Student: The target is an N-acetyltransferase domain-containing protein from Actinomycetes: MLIREATTADWPGIWAVLEPIIRAGETYTFPRDAHQDTIRTAWMPADAAVSENDAATPARPTRTFVVTEETGGTSAPMIVASAQLHPNFPGAGSHIANASFAVHPDHEGKGYGRLLAHHVLNAAFADDYAAMVFNAVVESNTGAVYLWESLGFGIMTTIPGAFLHPVLGPVGLHTMYKALHA

The starting minibinder is: SDDETLFGLTSDEFRQMLEQMMQQYQELAEMFRRIENYGEPNVDLDSPEMKRKRKLLRYMLRYFGGANIR

This is the structural model for those sequences.
């Protein structure tokens, strides 16, 4: 098992993680039938639009990570989880991190979510972010809420009924926050 | 407390703003989903308006993508 920065060649493996989660429509605000290209441009933004060499660009570029698992043969390692780390706002708000996380449904319960969360929090600290915020954590995703609270995130507010769960109907969306420098 | 919100917004005002942003995000995402999945020959994808909308969609996807682990 390995956590590393993603490359563009990783996109098919990352999409294989994201697609079943998005299609289930239980935990992400993405449209359930969103086209792959739409999600790709958000999850792995094109480097031409966010040049790292632009002196006017903030020093905190988008970083995409993958978790790989050995397949036990001659095949390339399988991508089982991915995360993205980026500024929450441009400009004056760019010192606050935002992040997105996904673990393939067939690989839940293996500790990959907690491992990836620690890695991304460490990366955010190293990139000198002051805090991390999640703007839309689905209330009914109690495993994720528990994980974030155990890592020191607090719920700042909840928008009641803001997410239409396919089975439960309207459920709330939490804004969760953690300061990174105690 | 007002200190629990972003710059001059109460919790209720911030919540209302997020609700409006969520609605706009879903409408915009639905429009581009239809274009990308089915094509819309009467829509000029290279127009300045469509380019701005696509950039806005990318921004909002990242903003609301969130930390959902399952």
């Amino acid at each position: 098992m390995l956590i590393r920065e993603a490359t563009t060649a990783d996109w098919p493996g990352i999409w294989a993680v994201l697609e079943p989660i998005i299609r289930a429509g239980e935990t992400y605000t993405f449209p359930r039938d969103a086209h792959q290209d739409t999600i790709r441009t958000a999850w792995m933004p094109a480097d031409a639009a966010v040049s790292e060499n632009d002196a006017a660009t903030p020093a905190r570029p988008t970083r995409t990570f993958v978790v790989t698992e050995e397949t036990g043969g001659t095949s390339a390692p399988m991508i089982v989880a991915s995360a993205q780390l980026h500024p929450n706002f441009p400009g004056a708000g760019s010192h606050i991190a935002n992040a997105s996380f996904a673990v393939h449904p067939d690989h839940e319960g293996k500790g990959y979510g907690r491992l990836l969360a620690h890695h991304v929090l460490n990366a955010a600290f190293a990139d000198d972010y002051a805090a991390m915020v999640f703007n839309a954590v689905v209330e009914s995703n109690t495993g994720a809420v528990y994980l974030w609270e155990s890592l020191g995130f607090g719920i700042m507010t909840t928008i009641p009924g803001a997410f239409l769960h396919p089975v439960l109907g309207p459920v709330g969306l939490h804004t969760m926050y953690k300061a990174l420098h105690a | 407390s007002d200190d629990e919100t972003l710059f001059g917004l109460t919790s209720d005002e911030f919540r209302q703003m997020l609700e409006q942003m969520m609605q706009q995000y879903q409408e915009l995402a639905e429009m581009f989903r239809r274009i990308e999945n089915y094509g819309e020959p009467n829509v000029d994808l290279d127009s300045p308006e469509m380019k701005r909308k696509r950039k806005l969609l990318r921004y909002m996807l990242r903003y609301f993508g969130g930390a959902n682990i399952r």

How does it sit?

Tutor: Its first helix runs past target T157, I159, T29 and D33. Its second meets target A42, H86 and F89, and its tail reaches target F101 and W148. Structures and outcomes alike come from computation, not from an assay. Each trial is compared with the incumbent, the best design so far.

Student: How does N37→Y/N68→L compare with the starting design in affinity?

Tutor: It is predicted to fall short. Binder N37 and N68 originally hydrogen-bond to the backbones of target D33 and T27, respectively. Losing those bonds may matter, but the variant cannot be placed reliably, so its contacts offer no explanation.

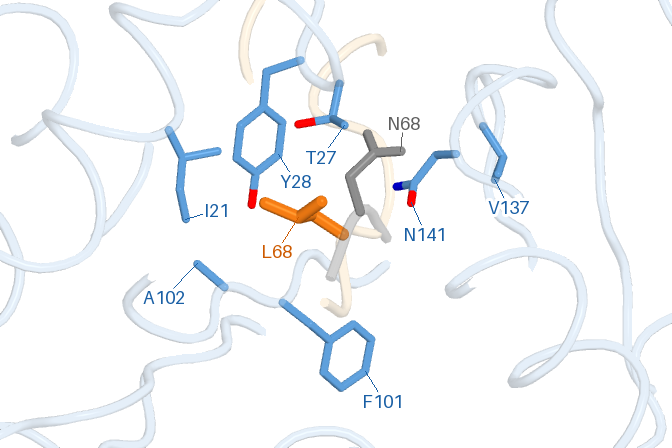
N68→L near target T27, Y28 and V137, with the old side chain gray, the new one orange and target residues blue. Here and below, any dashes link polar atoms that lie close in one sampled model; the description keeps to bonds found in a majority of the models.

Student: Is F14→Y an upgrade?

Tutor: Yes, a large predicted upgrade, and it becomes the incumbent. The phenylalanine rests against target T157, whereas tyrosine lies against T175 and hydrogen-bonds to N135, which loses its bond to the binder's Y63 side chain. Binder L6, F7 and S11 also gain contacts, so the benefit may extend beyond the added hydroxyl.

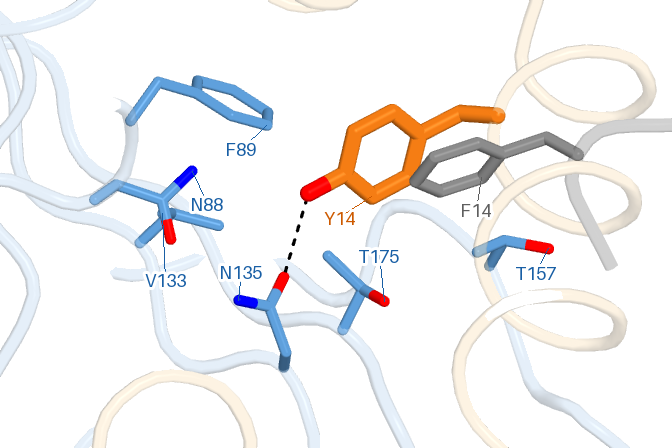
F14→Y with target N135, T157 and T175.

Student: What effect does D3→S/R58→Q have on recognition?

Tutor: Predicted recognition is essentially the same, so the incumbent stays. Binder position 3 has no lasting contact either way. Glutamine 58 hydrogen-bonds to target T41 but leaves A42, while binder R62 loses some contacts, perhaps an even trade.

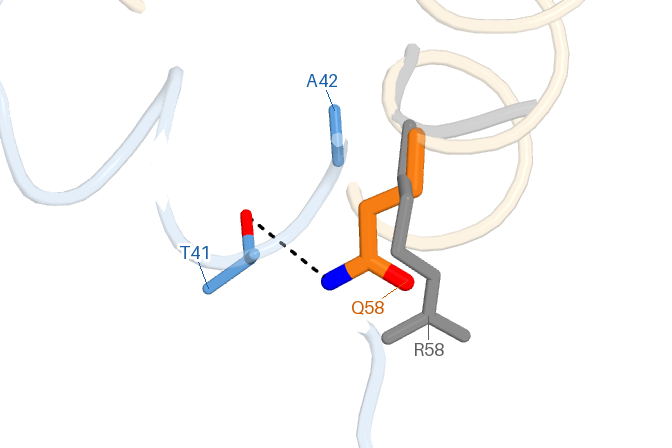
R58→Q with target T41 and A42.

Student: What's the verdict on Y63→F?

Tutor: Favourable: modelled binding improves, and the substitution is kept. The ring stays against target N88 and F89 and now also meets N135. Its hydroxyl bond to the target N88 backbone goes, but binder Y59 bonds there instead, which may make that hydroxyl dispensable.

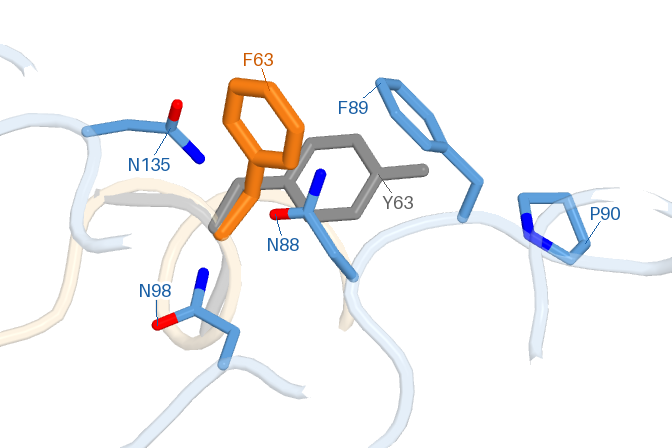
Y63→F with target N88, F89 and N135.

Student: Would M22→Y/A67→G make the binder better?

Tutor: Probably, yes, and both carry forward. Methionine 22 only grazes target L173, while tyrosine spans T29, A162 and L173. Glycine 67 gives up packing against target F134 and W148 but gains a backbone bond with A99, plausibly through its greater flexibility. Neither substitution can be credited alone.

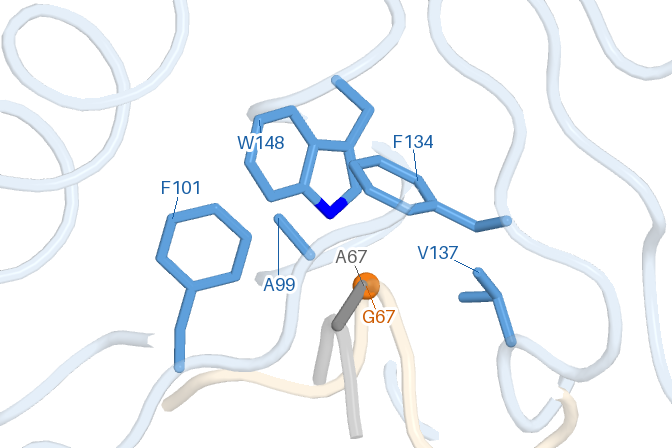
A67→G with target A99, F134 and W148.

Student: Does S11→L/L57→Y/R58→I/R62→T compromise recognition?

Tutor: No, predicted recognition improves, making this the incumbent. Leucine 11 replaces a hydrogen bond to target M156 with packing, and tyrosine 57 and isoleucine 58 both settle against target T38. Threonine 62 drops the arginine's hydrogen bonds but stays against target A42 and H86. This surface may prefer close packing to long charged chains, though the four effects cannot be separated.

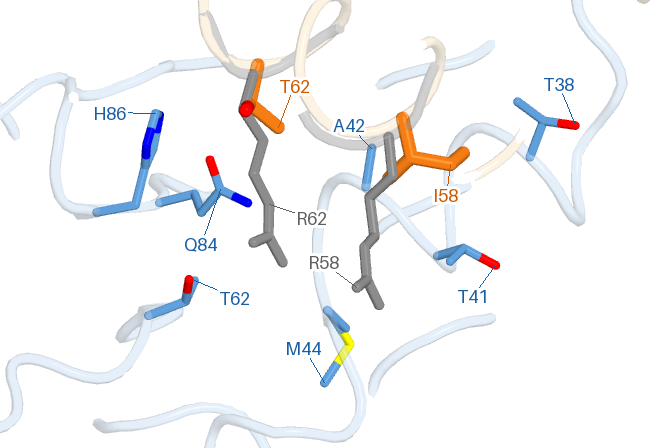
R62→T and R58→I with target T38, T41, A42 and H86.

Student: How does R15→Q/Y22→Q/Y59→I/G66→A compare with the incumbent in affinity?

Tutor: It is predicted to fall far short. Both glutamines make hydrogen bonds, but position 22 loses its broad ring packing, and isoleucine 59 loses hold of target N88 and P90. Alanine 66 meets target V137, while binder G67 and N68 lose bonds to the target backbone. The added methyl may displace the tail, but it is only one suspect.

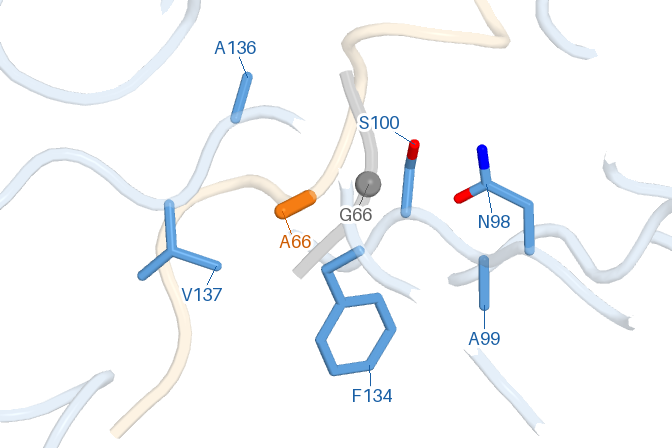
G66→A with target A99, A136 and V137.

Student: Is F7→S/E19→F/I58→L/N68→M an upgrade?

Tutor: No, a predicted downgrade. Serine 7 abandons the hydrophobic patch of target F89, I96, V133 and Y177, phenylalanine 19 only brushes target I159, and leucine 58 retains just target T41. Methionine 68 moves to target F101 and W148, giving up the asparagine's bonds to A136 and V138. Its new packing apparently cannot offset the losses.

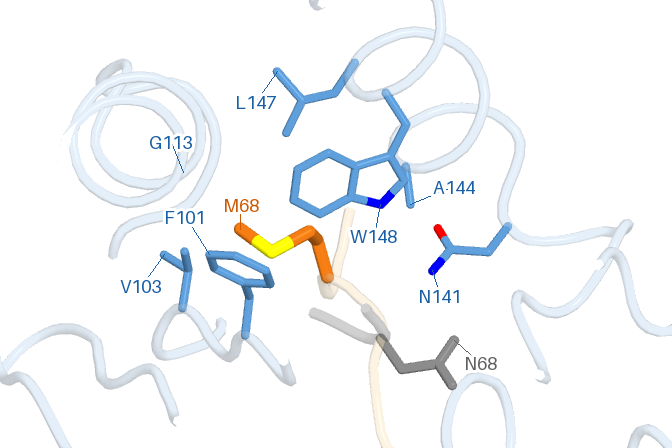
N68→M with target F101, L147 and W148, the old binder overlaid on the new pose.

Student: How does Y22→F affect recognition?

Tutor: It looks essentially the same in the prediction, and tyrosine stays. Phenylalanine covers the same target residues, T29, A162 and L173, suggesting that the ring matters more than the hydroxyl.

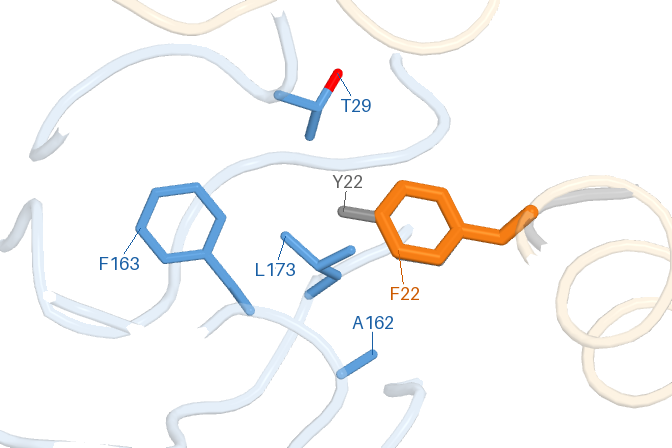
Y22→F with target T29, A162 and L173.

Student: What's the verdict on Y14→F?

Tutor: Neutral, with predicted binding about unchanged, so tyrosine is retained. The bond to target N135 disappears, but the ring stays on T175 instead of returning to T157. That bond alone therefore seems not to explain the earlier large gain. Perhaps the substitutions adopted since then help hold this arrangement.

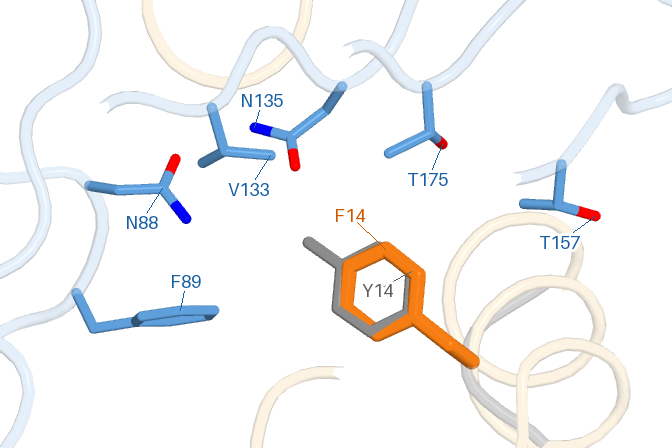
Y14→F with target N135, T157 and T175.

Student: Would E36→T make the binder better?

Tutor: Probably not; it looks unchanged and is not kept. Threonine still touches target H35 but lacks the glutamate's bond to T38, and binder N37 loses its bond to target D33. Both bonds appear dispensable.

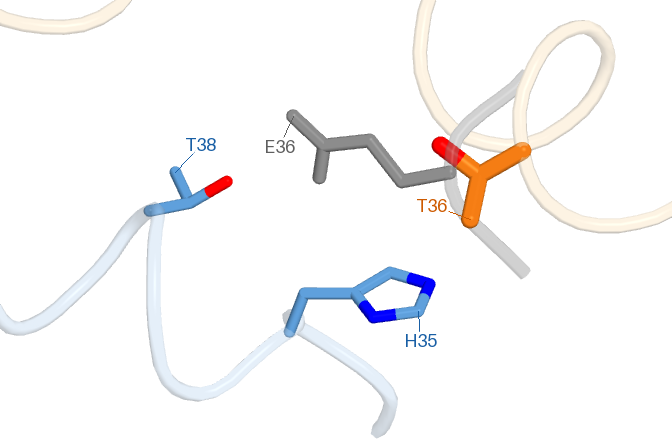
E36→T with target H35 and T38.

Student: Does T62→K/I69→V compromise recognition?

Tutor: No, modelled recognition is about the same, and the incumbent stands. Lysine keeps the contacts with target A42 and H86 and adds a bond to the target's own T62. The shorter valine holds target F101 and A144 but no longer reaches V103 or G113. Either both changes are tolerated or they offset each other.

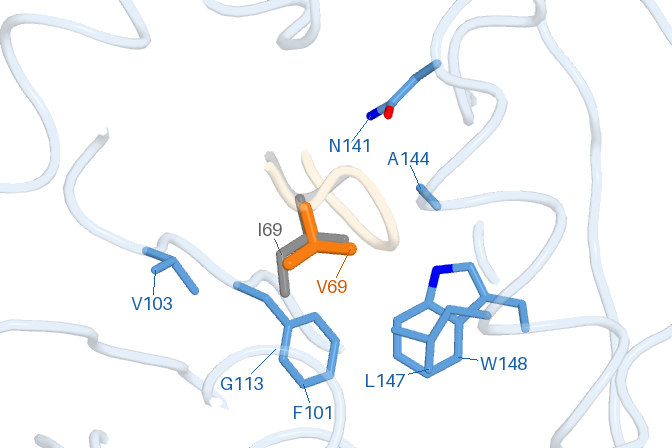
I69→V with target F101, V103, G113 and A144.

Student: How does F7→W/F63→S compare with the incumbent in affinity?

Tutor: It is expected to fall short. Tryptophan 7, although larger, loses target V133 and Y177. Serine 63 keeps the backbone bonds and adds a bond to target N135, but has no ring to lay against N88 and F89. Poorer packing at either site could be responsible.

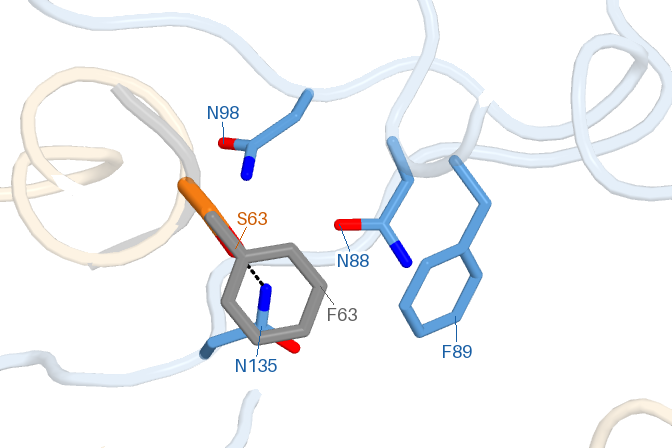
F63→S with target N88, F89 and N135.

Student: Is Y59→N an upgrade?

Tutor: No, a predicted sideways move, so tyrosine stays. It bonds to the target N88 backbone and leans on P90, while asparagine makes no persistent contact. Those interactions seem optional, which also makes their loss an unlikely sole cause of the large drop in the trial containing Y59→I.

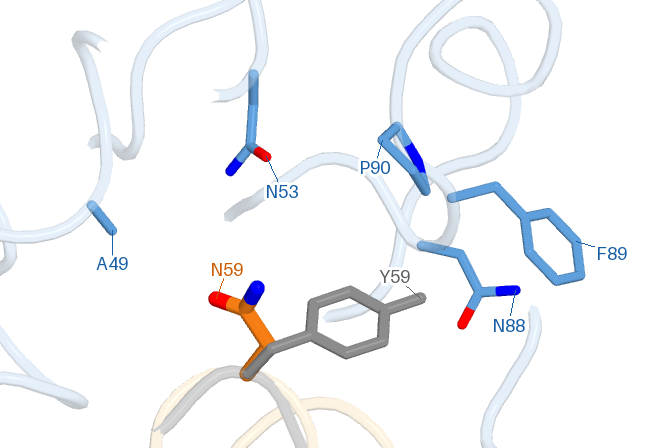
Y59→N with target N88 and P90.

Student: What does F7→M/Y22→S/F64→L/G65→L do to recognition?

Tutor: Predicted recognition suffers. Methionine 7 loses target Y177, serine 22 loses the ring's contacts, and leucine 64 loses target N135. Leucine 65 gains packing around target Y28, F30 and W43 but lacks the glycine's backbone bond to S100. Removing three aromatic rings plausibly costs more than that packing returns.

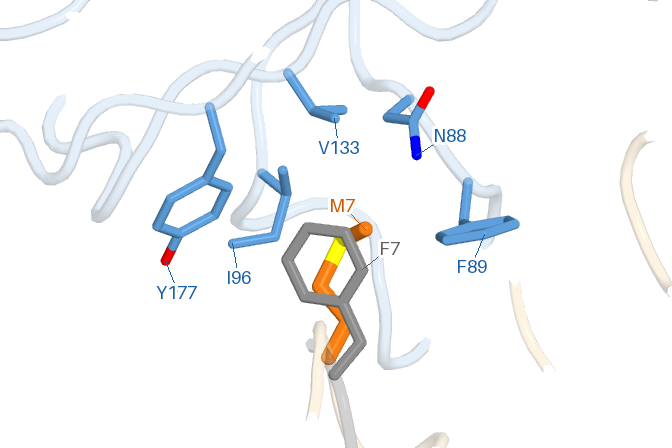
F7→M with target F89, I96, V133 and Y177.

Student: What's the verdict on F63→L?

Tutor: Neutral: computed binding is about unchanged, and phenylalanine stays. Leucine loses the packing against target N88, F89 and N135 but preserves the backbone bonds to N98 and N135. The ring thus seems inessential, so its loss alone probably does not explain F7→W/F63→S.

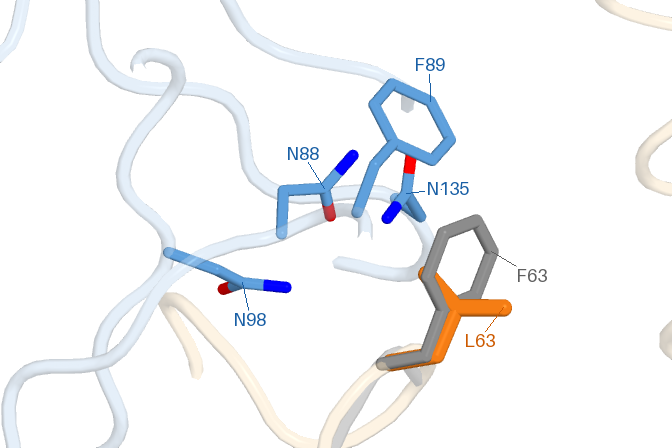
F63→L with target N88, F89, N98 and N135.

Student: Would L18→V/Y25→M/G66→F/N68→I make the binder better?

Tutor: Probably not; it looks worse. Position 18 shifts from target N135 to I159, methionine 25 loses the bond to target T29, and isoleucine 68 loses those to target A136 and V138. Phenylalanine 66 gains packing around target F134 and W148 and backbone bonds of its own, but binder F64 and G65 lose theirs. Added hydrophobic bulk seems a poor replacement for the original polar network.

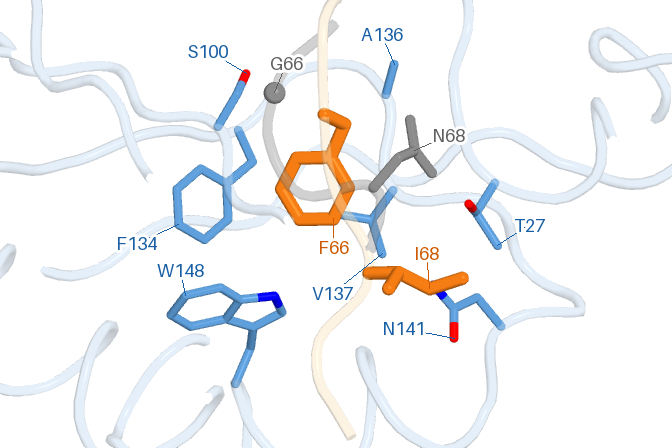
N68→I and G66→F with target T27, F134, A136 and W148, the old binder overlaid on the new pose.

Student: Which design ranks highest overall?

Tutor: The one carrying S11→L/F14→Y/M22→Y/L57→Y/R58→I/R62→T/Y63→F/A67→G. It is predicted to be far better than the start, with a confidently modelled interface: SDDETLFGLTLDEYRQMLEQMYQQYQELAEMFRRIENYGEPNVDLDSPEMKRKRKLYIYMLTFFGGGNIR

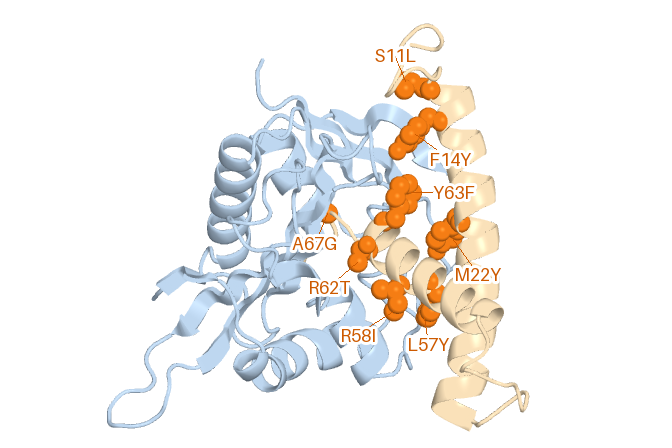
The whole final complex, with the target pale blue, the binder pale orange and side chains that differ from the start as orange spheres.

Student: What does this target want from a binder?

Tutor: The predictions favour well-fitted rings at binder positions 7, 14 and 22: phenylalanine on the patch around target I96 and Y177, a ring against target T175, and another across target T29, A162 and L173. Tyrosine 14 gives the largest gain, though in the final design phenylalanine serves about as well at either 14 or 22.

On the second helix, they favour phenylalanine or leucine at 63, with its backbone bonded to target N98 and N135. Binder Y57, I58 and T62 are favoured as a group with L11, while positions 36 and 59 tolerate the changes tried. In the tail, they favour glycines at 65 to 67, asparagine at 68 bonding to the target backbone, and a branched hydrophobic residue at 69 against target F101.

They disfavour replacing binder F7 or N68, putting a polar residue without a ring at 22, and adding bulk at 65 or 66. Those warnings all come from combined substitutions, so each remains an inference.